# A minibinder for a nuclear transport factor 2 family protein

Our target was a protein of the nuclear transport factor 2 family, or possibly just one domain of it.

Target sequence: MEAQQLVHKIATTEETKSYLMLVLDAFQNMDYHKLNDLLDEEAYYEDMKKTAFIYKQMQIFKELRKKEDTYLNLSTNICTGCLCNDPQPVFVFTGNNSGLKYAIIIEFTEGEITDIYRCSEQSDWLDGMMPF

The site was mostly helical. One stretch supplied Tyr32, His33, Asn36 and Asp37, and another supplied Thr51, Ala52, Tyr55, Met58, Gln59 and Lys62. Loops added Glu41, Lys49 and, at the end of the chain, Met130, Pro131 and Phe132.

We began with a helical minibinder of 63 residues that faced this site with its first two helices.

Starting design: GMTKEEIIDELEDEIGRLFDAQEEFSEKELQNMAAEIDSFLRRLNKVDSEEDIQRIYQEAINR

This is the structural model for those sequences.
Amino acid sequence: MEAQQLVHKIATTEETKSYLMLVLDAFQNMDYHKLNDLLDEEAYYEDMKKTAFIYKQMQIFKELRKKEDTYLNLSTNICTGCLCNDPQPVFVFTGNNSGLKYAIIIEFTEGEITDIYRCSEQSDWLDGMMPF
Amino acid sequence: GMTKEEIIDELEDEIGRLFDAQEEFSEKELQNMAAEIDSFLRRLNKVDSEEDIQRIYQEAINR
């Protein structure tokens, strides 16, 4: 499945599609400032406050940049999760130099992003990843 | 002297060190301290001249 097709399946309005595409673009450019500007100030992602979530993304992006990545190529895959959960489509960001993968699940409810979290199954391990 | 990229990397590392030391600070204190450093990072991203880059860095280290 192409990434644009996945966007169209999970975002039901043109406004929501445009918003999601801006969020994906920020990940592709490893632009945590743009992510900070786009995401809800009072929201939680990965069970952490937005601010903590953003600086976790900063640290992930720094590790990718240490591998000489300057852009993340976007594709999709399936995250099977635990045995009790249904498979979920994921956005896969691949470093343009390293080939390292960082995969995320974006959850939508009623046209709003309600969560963004890492898919361990489809992501490579990054040595400097901070637990927060 | 340090390049723009090196200055940005150093300030980002400083934010990382704050969250490594999170047991010493409340969540609100960490957010405020990180936001202060981040304000300098945002200013650095908007300038290209060596003069402006060094001025912003001097303000950051003297905060």
């Amino acid at each position: 499945m192409e990434a644009q097709q996945l966007v169209h399946k999970i975002a039901t309005t043109e406004e929501t599609k445009s918003y999601l595409m801006l969020v994906l673009d920020a990940f592709q450019n490893m632009d945590y400032h743009k992510l900070n500007d786009l995401l809800d100030e009072e929201a939680y992602y990965e069970d952490m406050k937005k601010t903590a979530f953003i600086y976790k993304q900063m640290q992930i992006f720094k590790e990718l940049r240490k591998k000489e990545d300057t852009y993340l190529n976007l594709s999709t895959n399936i995250c099977t999760g635990c045995l009790c959960n249904d498979p979920q489509p994921v956005f896969v960001f691949t470093g343009n130099n390293s080939g390292l993968k960082y995969a995320i699940i974006i959850e939508f409810t009623e046209g709003e992003i309600t969560d963004i979290y890492r898919c361990s199954e489809q992501s490579d391990w990054l040595d400097g990843m901070m637990p927060f | 002297g340090m390049t723009k990229e090196e200055i940005i990397d150093e300030l980002e590392d400083e934010i990382g060190r704050l969250f490594d030391a999170q047991e010493e600070f409340s969540e609100k204190e960490l957010q405020n301290m990180a936001a202060e450093i981040d304000s300098f990072l945002r200013r650095l991203n908007k300038v290209d001249s060596e003069e402006d880059i060094q001025r912003i860095y001097q303000e950051a280290i003297n905060r």

Every effect you will hear about rests on a computer's assessment of a predicted structure, so neither structures nor outcomes were measured. A script chose the replacements, and each mutant was built from, and compared with, the best design so far, which I'll call the reference.

## Around the target's Tyr32 and His33

First, A35Q with N45M, both in the binder's second helix: predicted binding improved over the starting design. Asn45 had made a hydrogen bond to the target's His33, and Met45 packed against that residue instead. A flexible, nonpolar methionine can lie along a histidine ring, which may have been worth more than a hydrogen bond competing with water.

The binder's Ala35 had only grazed the target's Tyr55, and the longer Gln35 also brushed Glu41 and Thr51. Since the replacements came together, I can't divide the credit. Both went into the reference.

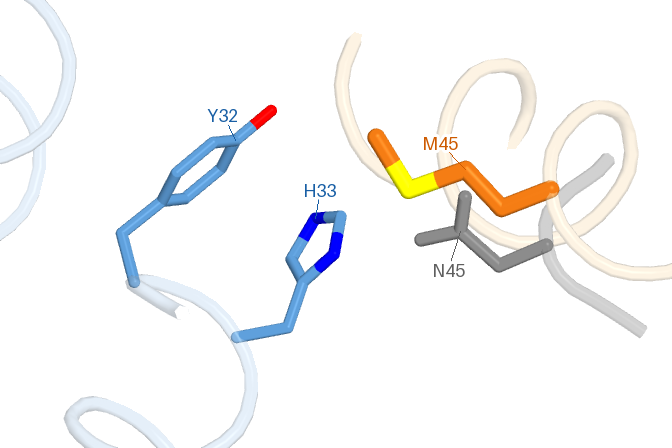
N45M beside the target's Tyr32 and His33, with the old side chain in gray, the new one in orange and target residues in blue. Each close-up shows one of several predicted models, with close polar atoms joined by dashes; the description keeps to bonds found in a majority of the models.

Introduce E12D and I15F into the first helix, and what you got was a steep decline in predicted binding. The binder's Glu12 had hydrogen-bonded to the target's Tyr32, formed a salt bridge with Lys62, and packed against both of them and Met58. Its neighbor Ile15 had rested on the target's Tyr55 and Met58.

The mutant could not be placed reliably, so we had no new contacts to inspect. Aspartate keeps the charge but is one carbon shorter, and phenylalanine needs more room than isoleucine. Lost reach or crowding could each have been responsible. The reference stayed as it was.

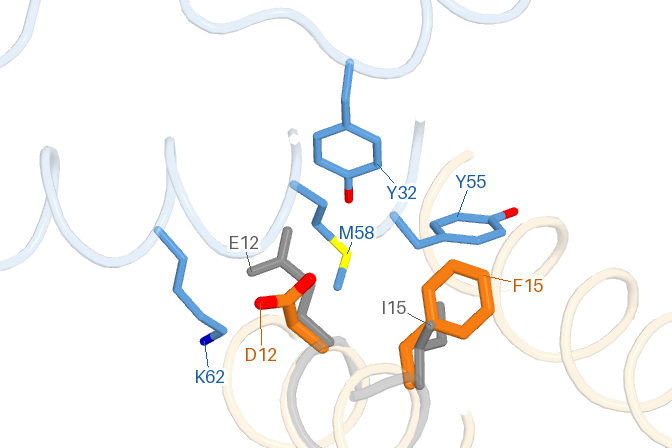
E12D and I15F, with the mutant laid onto the earlier design's pose near the target's Tyr32, Tyr55, Met58 and Lys62.

Our model estimated that L41I, in the second helix, boosted binding. The binder's Leu41 had made only glancing contact with the target's Tyr32 and His33, and so did Ile41, so the contacts didn't explain the gain. Isoleucine branches closer to the backbone and may simply have fitted better here. We carried it forward.

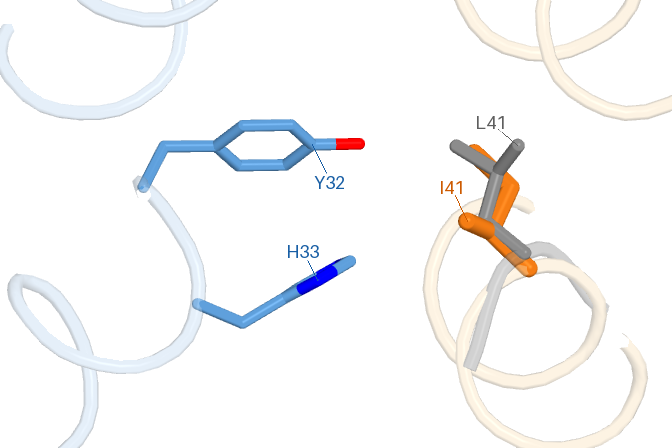
L41I near the target's Tyr32 and His33.

## The charged side chains of both helices

Carrying D38E and R42K in the second helix, the modelled complex appeared far less stable than the reference. The binder's Asp38 had hydrogen-bonded to the target's His33 and Tyr55 while packing on Tyr55. Arg42 had lain against His33, hydrogen-bonded to its backbone and formed a salt bridge with the target's Asp37.

No dependable pose emerged, although both charges were preserved. Glutamate reaches farther than aspartate, and lysine lacks arginine's broad, flat hydrogen-bonding group, so I would infer that geometry mattered at one or both positions. Neither replacement was kept.

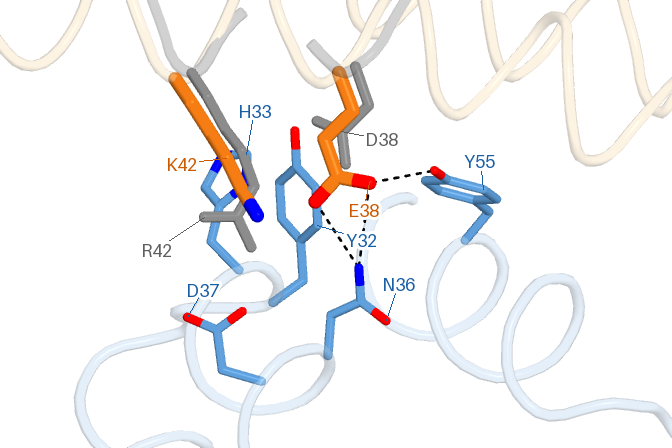
D38E and R42K with the target's Tyr32, His33, Asn36, Asp37 and Tyr55.

Taken as a pair, D13S in the first helix and R42Q in the second appeared to disfavor binding strongly in the prediction. The binder's Asp13 had formed a salt bridge with the target's Lys62, which Ser13 hardly reached. Gln42 still packed on the target's His33, but the bond to that residue's backbone and the salt bridge to Asp37 were gone.

Each replacement had removed a charge from an opposite partner, a plausible cause of the loss, though we couldn't tell which cost more. We dropped both.

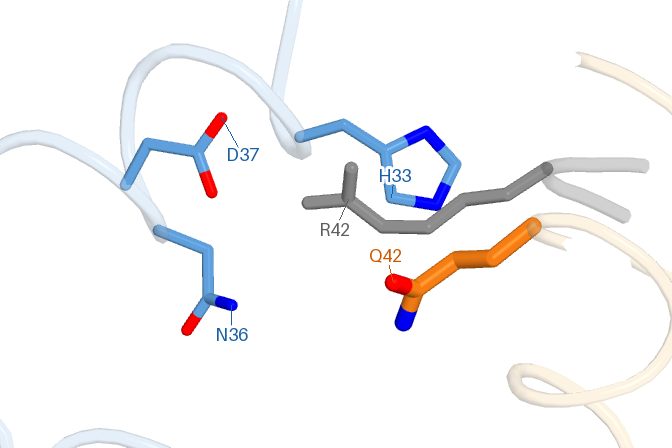
R42Q beside the target's His33, Asn36 and Asp37.

## Along the target's helix from Thr51 to Lys62

Computed for G16I in the first helix, with A34P in the second: much weaker binding to the target. The binder's Gly16 had just skimmed the target's Met58 and Gln59, while Ala34 had packed on Tyr55. The mutant's position on the target was uncertain.

Isoleucine adds bulk where there was no side chain, and proline lacks the backbone hydrogen that a helix uses to hold itself together. This mutant alone couldn't separate those effects, and the reference stood.

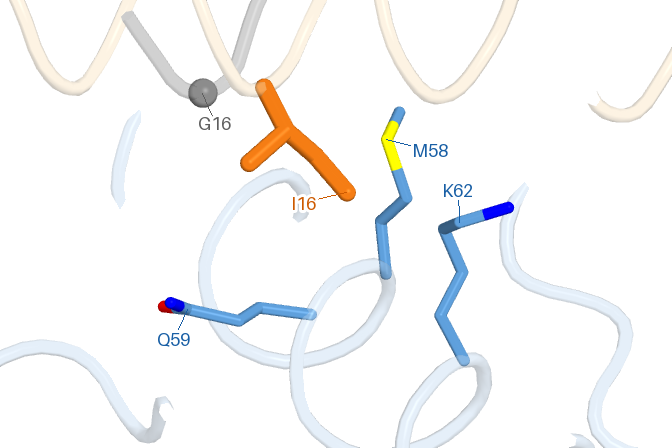
G16I near the target's Met58, Gln59 and Lys62.

Next, G16I with Q22K, both in the first helix: modelled binding improved over the reference. Where glycine had offered almost nothing, Ile16 packed against the target's Met58, Gln59 and Lys62. The binder's Gln22 had lacked a consistent partner, whereas Lys22 lay against the target's Phe132, as a lysine's long carbon chain can on an aromatic ring.

Filling the space at position 16 probably helped, though Lys22 may have contributed. Evidently isoleucine could be accommodated, which turned suspicion for the previous result toward the proline. Both replacements joined the reference.

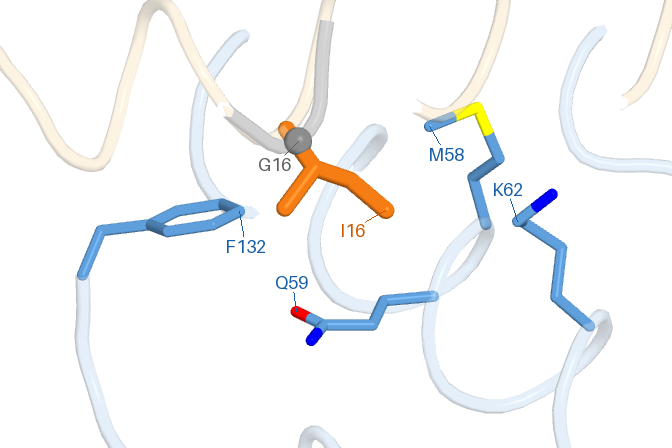
G16I with the target's Met58, Gln59, Lys62 and Phe132.

## Beside the target's loops

Introducing D20A in the first helix and Q31E in the second gave an improvement in predicted binding. The binder's Gln31 had packed on the target's Thr51 and hydrogen-bonded to Glu41. Glu31 gave up that bond, stayed on Thr51, and gained packing and a salt bridge with the target's Lys49.

Meanwhile, the binder's Asp20 had brushed the target's Phe132, and Ala20 lightly touched Met130, Pro131 and Phe132. The binder's Ile16 now reached Met130 too. The new charge pair may have helped, as may removing an acid from beside a nonpolar tail. We kept both.

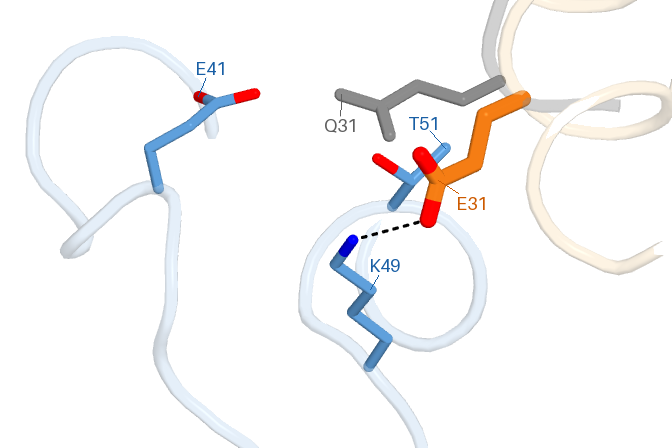
Q31E among the target's Glu41, Lys49 and Thr51.

## Facing Tyr55, and away from the site

By our model's estimate, R17Q in the first helix with A34P in the second greatly diminished binding. The binder's Arg17 had made no lasting contact with the target, while Ala34 had sat against the target's Tyr55. The prediction offered no trustworthy placement for the mutant. Proline was again a suspect, but Gln17 couldn't be cleared, and we retained the reference.

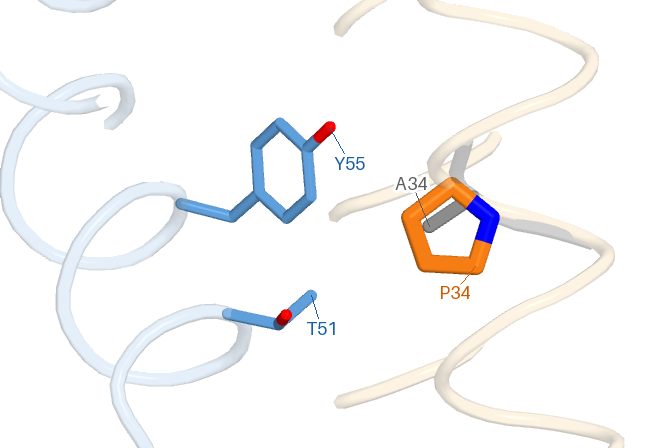
A34P, with the mutant laid onto the earlier design's pose near the target's Thr51 and Tyr55.

With A34P and F40Y, both in the second helix, the predicted complex looked much less stable than the reference. This time we could examine the contacts. Pro34 packed on the target's Tyr55, as alanine had, and even gained a backbone hydrogen bond to it. Neither Phe40 nor Tyr40 engaged the target steadily.

The losses lay elsewhere. The binder's Asp9 lost its backbone hydrogen bond with the target's Lys62, Ile16 left Met130, and Glu31 left Thr51. A local gain had apparently come with a poorer overall fit. The mutant was set aside.

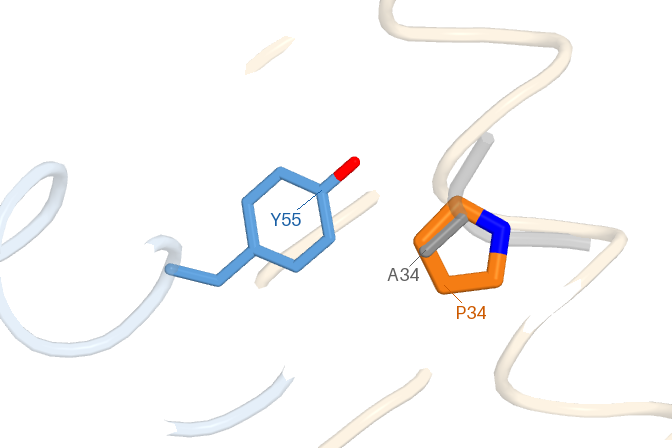
A34P beside the target's Tyr55.

Taken on its own, I7V appeared to be roughly binding-neutral in the model. This first-helix position had no regular contact with the target as either isoleucine or valine. Trimming one carbon while keeping a branched, nonpolar side chain seemed to matter little, and Ile7 stayed in the reference.

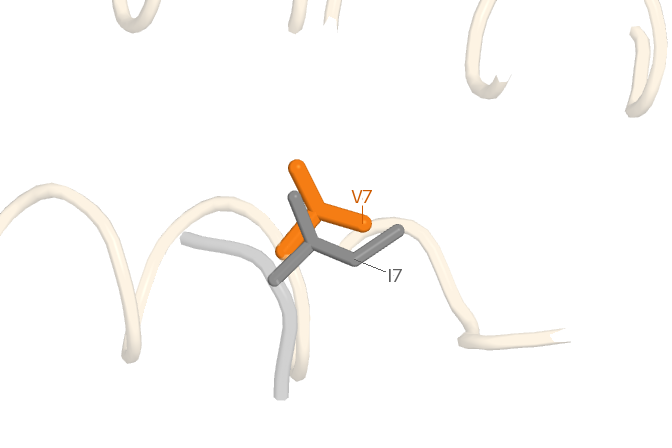
I7V, with no target residue close enough to be drawn.

For R17Q and F40Y together, we computed weaker binding to the target. Neither binder position held a steady contact before or after, so the contacts gave no explanation. Losing a positive charge in the first helix or adding a hydroxyl in the second might have acted indirectly. We kept neither.

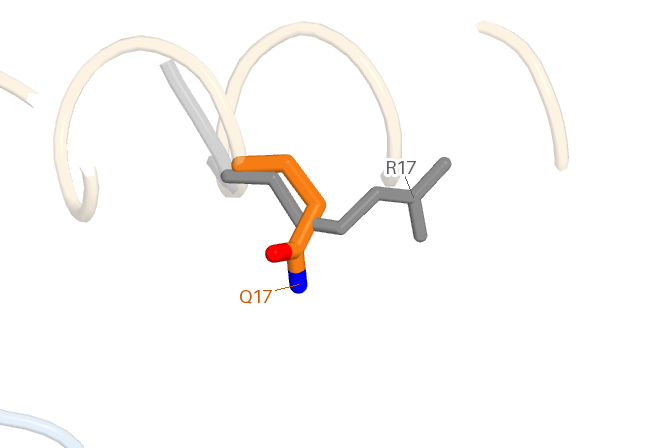
R17Q, with no target residue near enough to be shown.

Then A34P alone: predicted binding deteriorated sharply versus the reference. Pro34 still packed on the target's Tyr55, but the binder shifted, and its Glu31 no longer packed against the target's Lys49 or Thr51.

Here the proline was isolated, and it sufficed for a large loss. It probably distorted the second helix and displaced the residues a turn away, which would also fit the earlier mutants containing it. Ala34 remained.

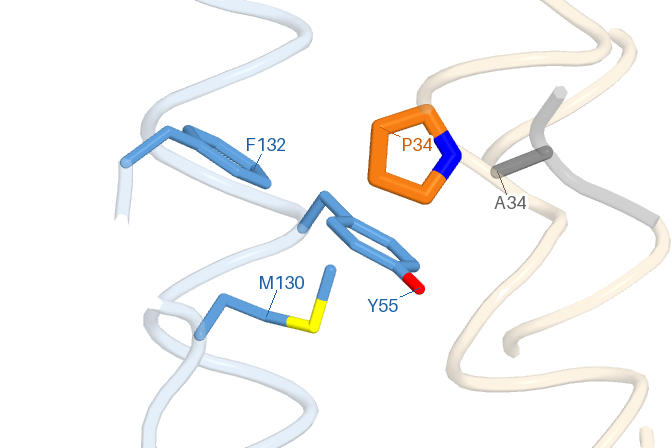
A34P, with the old binder laid onto the new pose near the target's Tyr55, Met130 and Phe132.

## Across the binder's three helices

Put in E12M on the first helix and I41M on the second, and the result was a severe decline in predicted binding. The binder's Ile41 had only grazed the target's Tyr32 and His33, whereas Glu12 had linked Tyr32 to Lys62 while packing on Met58. The mutant had no well-defined pose.

Methionine has roughly glutamate's reach but cannot replace its salt bridge. Together with the aspartate mutant, this suggested that position 12 needed both length and charge, although each had carried a second replacement. The reference was unchanged.

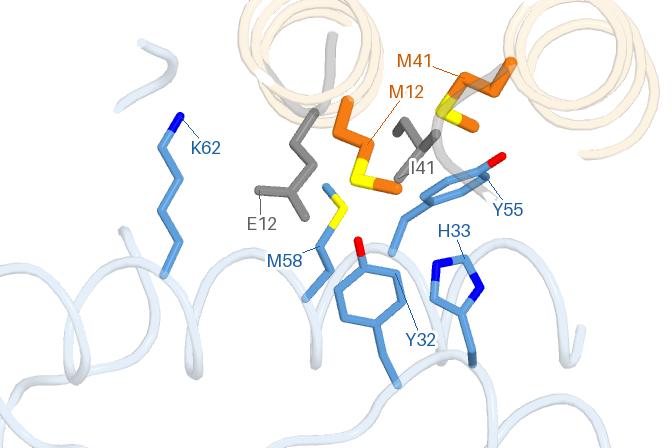
E12M and I41M with the target's Tyr32, His33, Tyr55, Met58 and Lys62.

Our model judged that A34P with I61K, in the third helix, diminished binding greatly. The binder's Ala34 had rested on the target's Tyr55, Ile61 had no persistent target partner, and the mutant's placement was again unreliable. Proline alone had already caused a large loss, so we learned little about the lysine. Both were discarded.

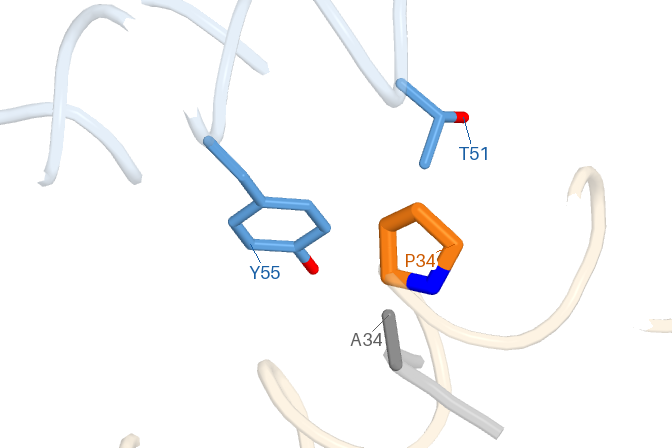
A34P, with the mutant overlaid on the earlier design's pose beside the target's Thr51 and Tyr55.

Carrying only F40Y, the modelled complex appeared about as stable as the reference. Neither aromatic side chain at this second-helix position made steady contact with the target. That suggested the earlier decline with R17Q and F40Y came from Gln17 or from the combination. Phe40 stayed.

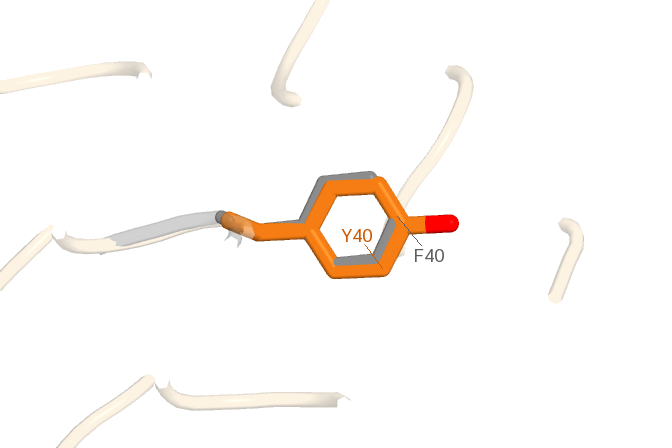
F40Y, with no target residue within drawing range.

## The whole interface

The best design overall carried G16I, D20A, Q22K, Q31E, A35Q, L41I and N45M. It had a confidently modelled interface and was predicted to bind far better than the starting design.

Final design: GMTKEEIIDELEDEIIRLFAAKEEFSEKELENMAQEIDSFIRRLMKVDSEEDIQRIYQEAINR

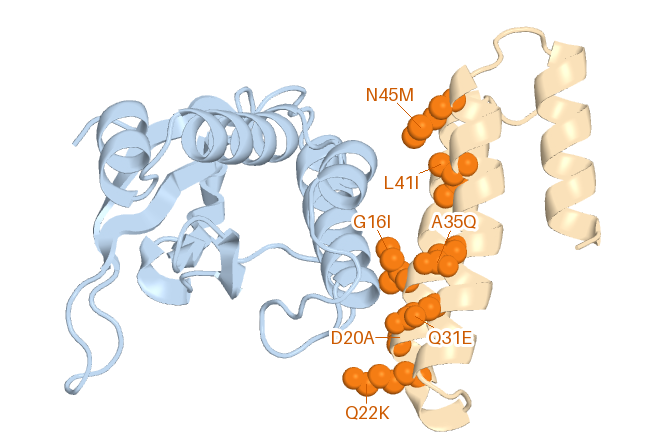
The whole final complex, with the target in pale blue, the binder in pale orange and side chains that differ from the start as orange spheres.

So what did this target want? The predictions favored nonpolar packing along its central helix: the binder's Ile15 on Tyr55 and Met58, Ile16 on Met58, Gln59, Lys62 and Met130, Phe19 on Ala52, Tyr55 and Phe132, and a helix-friendly Ala34 on Tyr55. Near the target's His33, they favored isoleucine over leucine at binder position 41 and, as part of a pair of replacements, methionine at 45.

Around that core they favored matched polar partners. The binder's Asp9, Glu12 and Asp13 met the target's Lys62, with Glu12 also bonding to Tyr32. Glu31 paired with the target's Lys49, against which the binder's Glu27 also packed. The short Asp38 bridged the target's His33 and Tyr55, and Arg42 paired with its Asp37.

The clearest thing to avoid was proline at binder position 34. The predictions also argued against neutralizing or resizing the charged residues at 12, 13, 38 and 42, or putting a bulky ring at 15, though that evidence came entirely from paired replacements.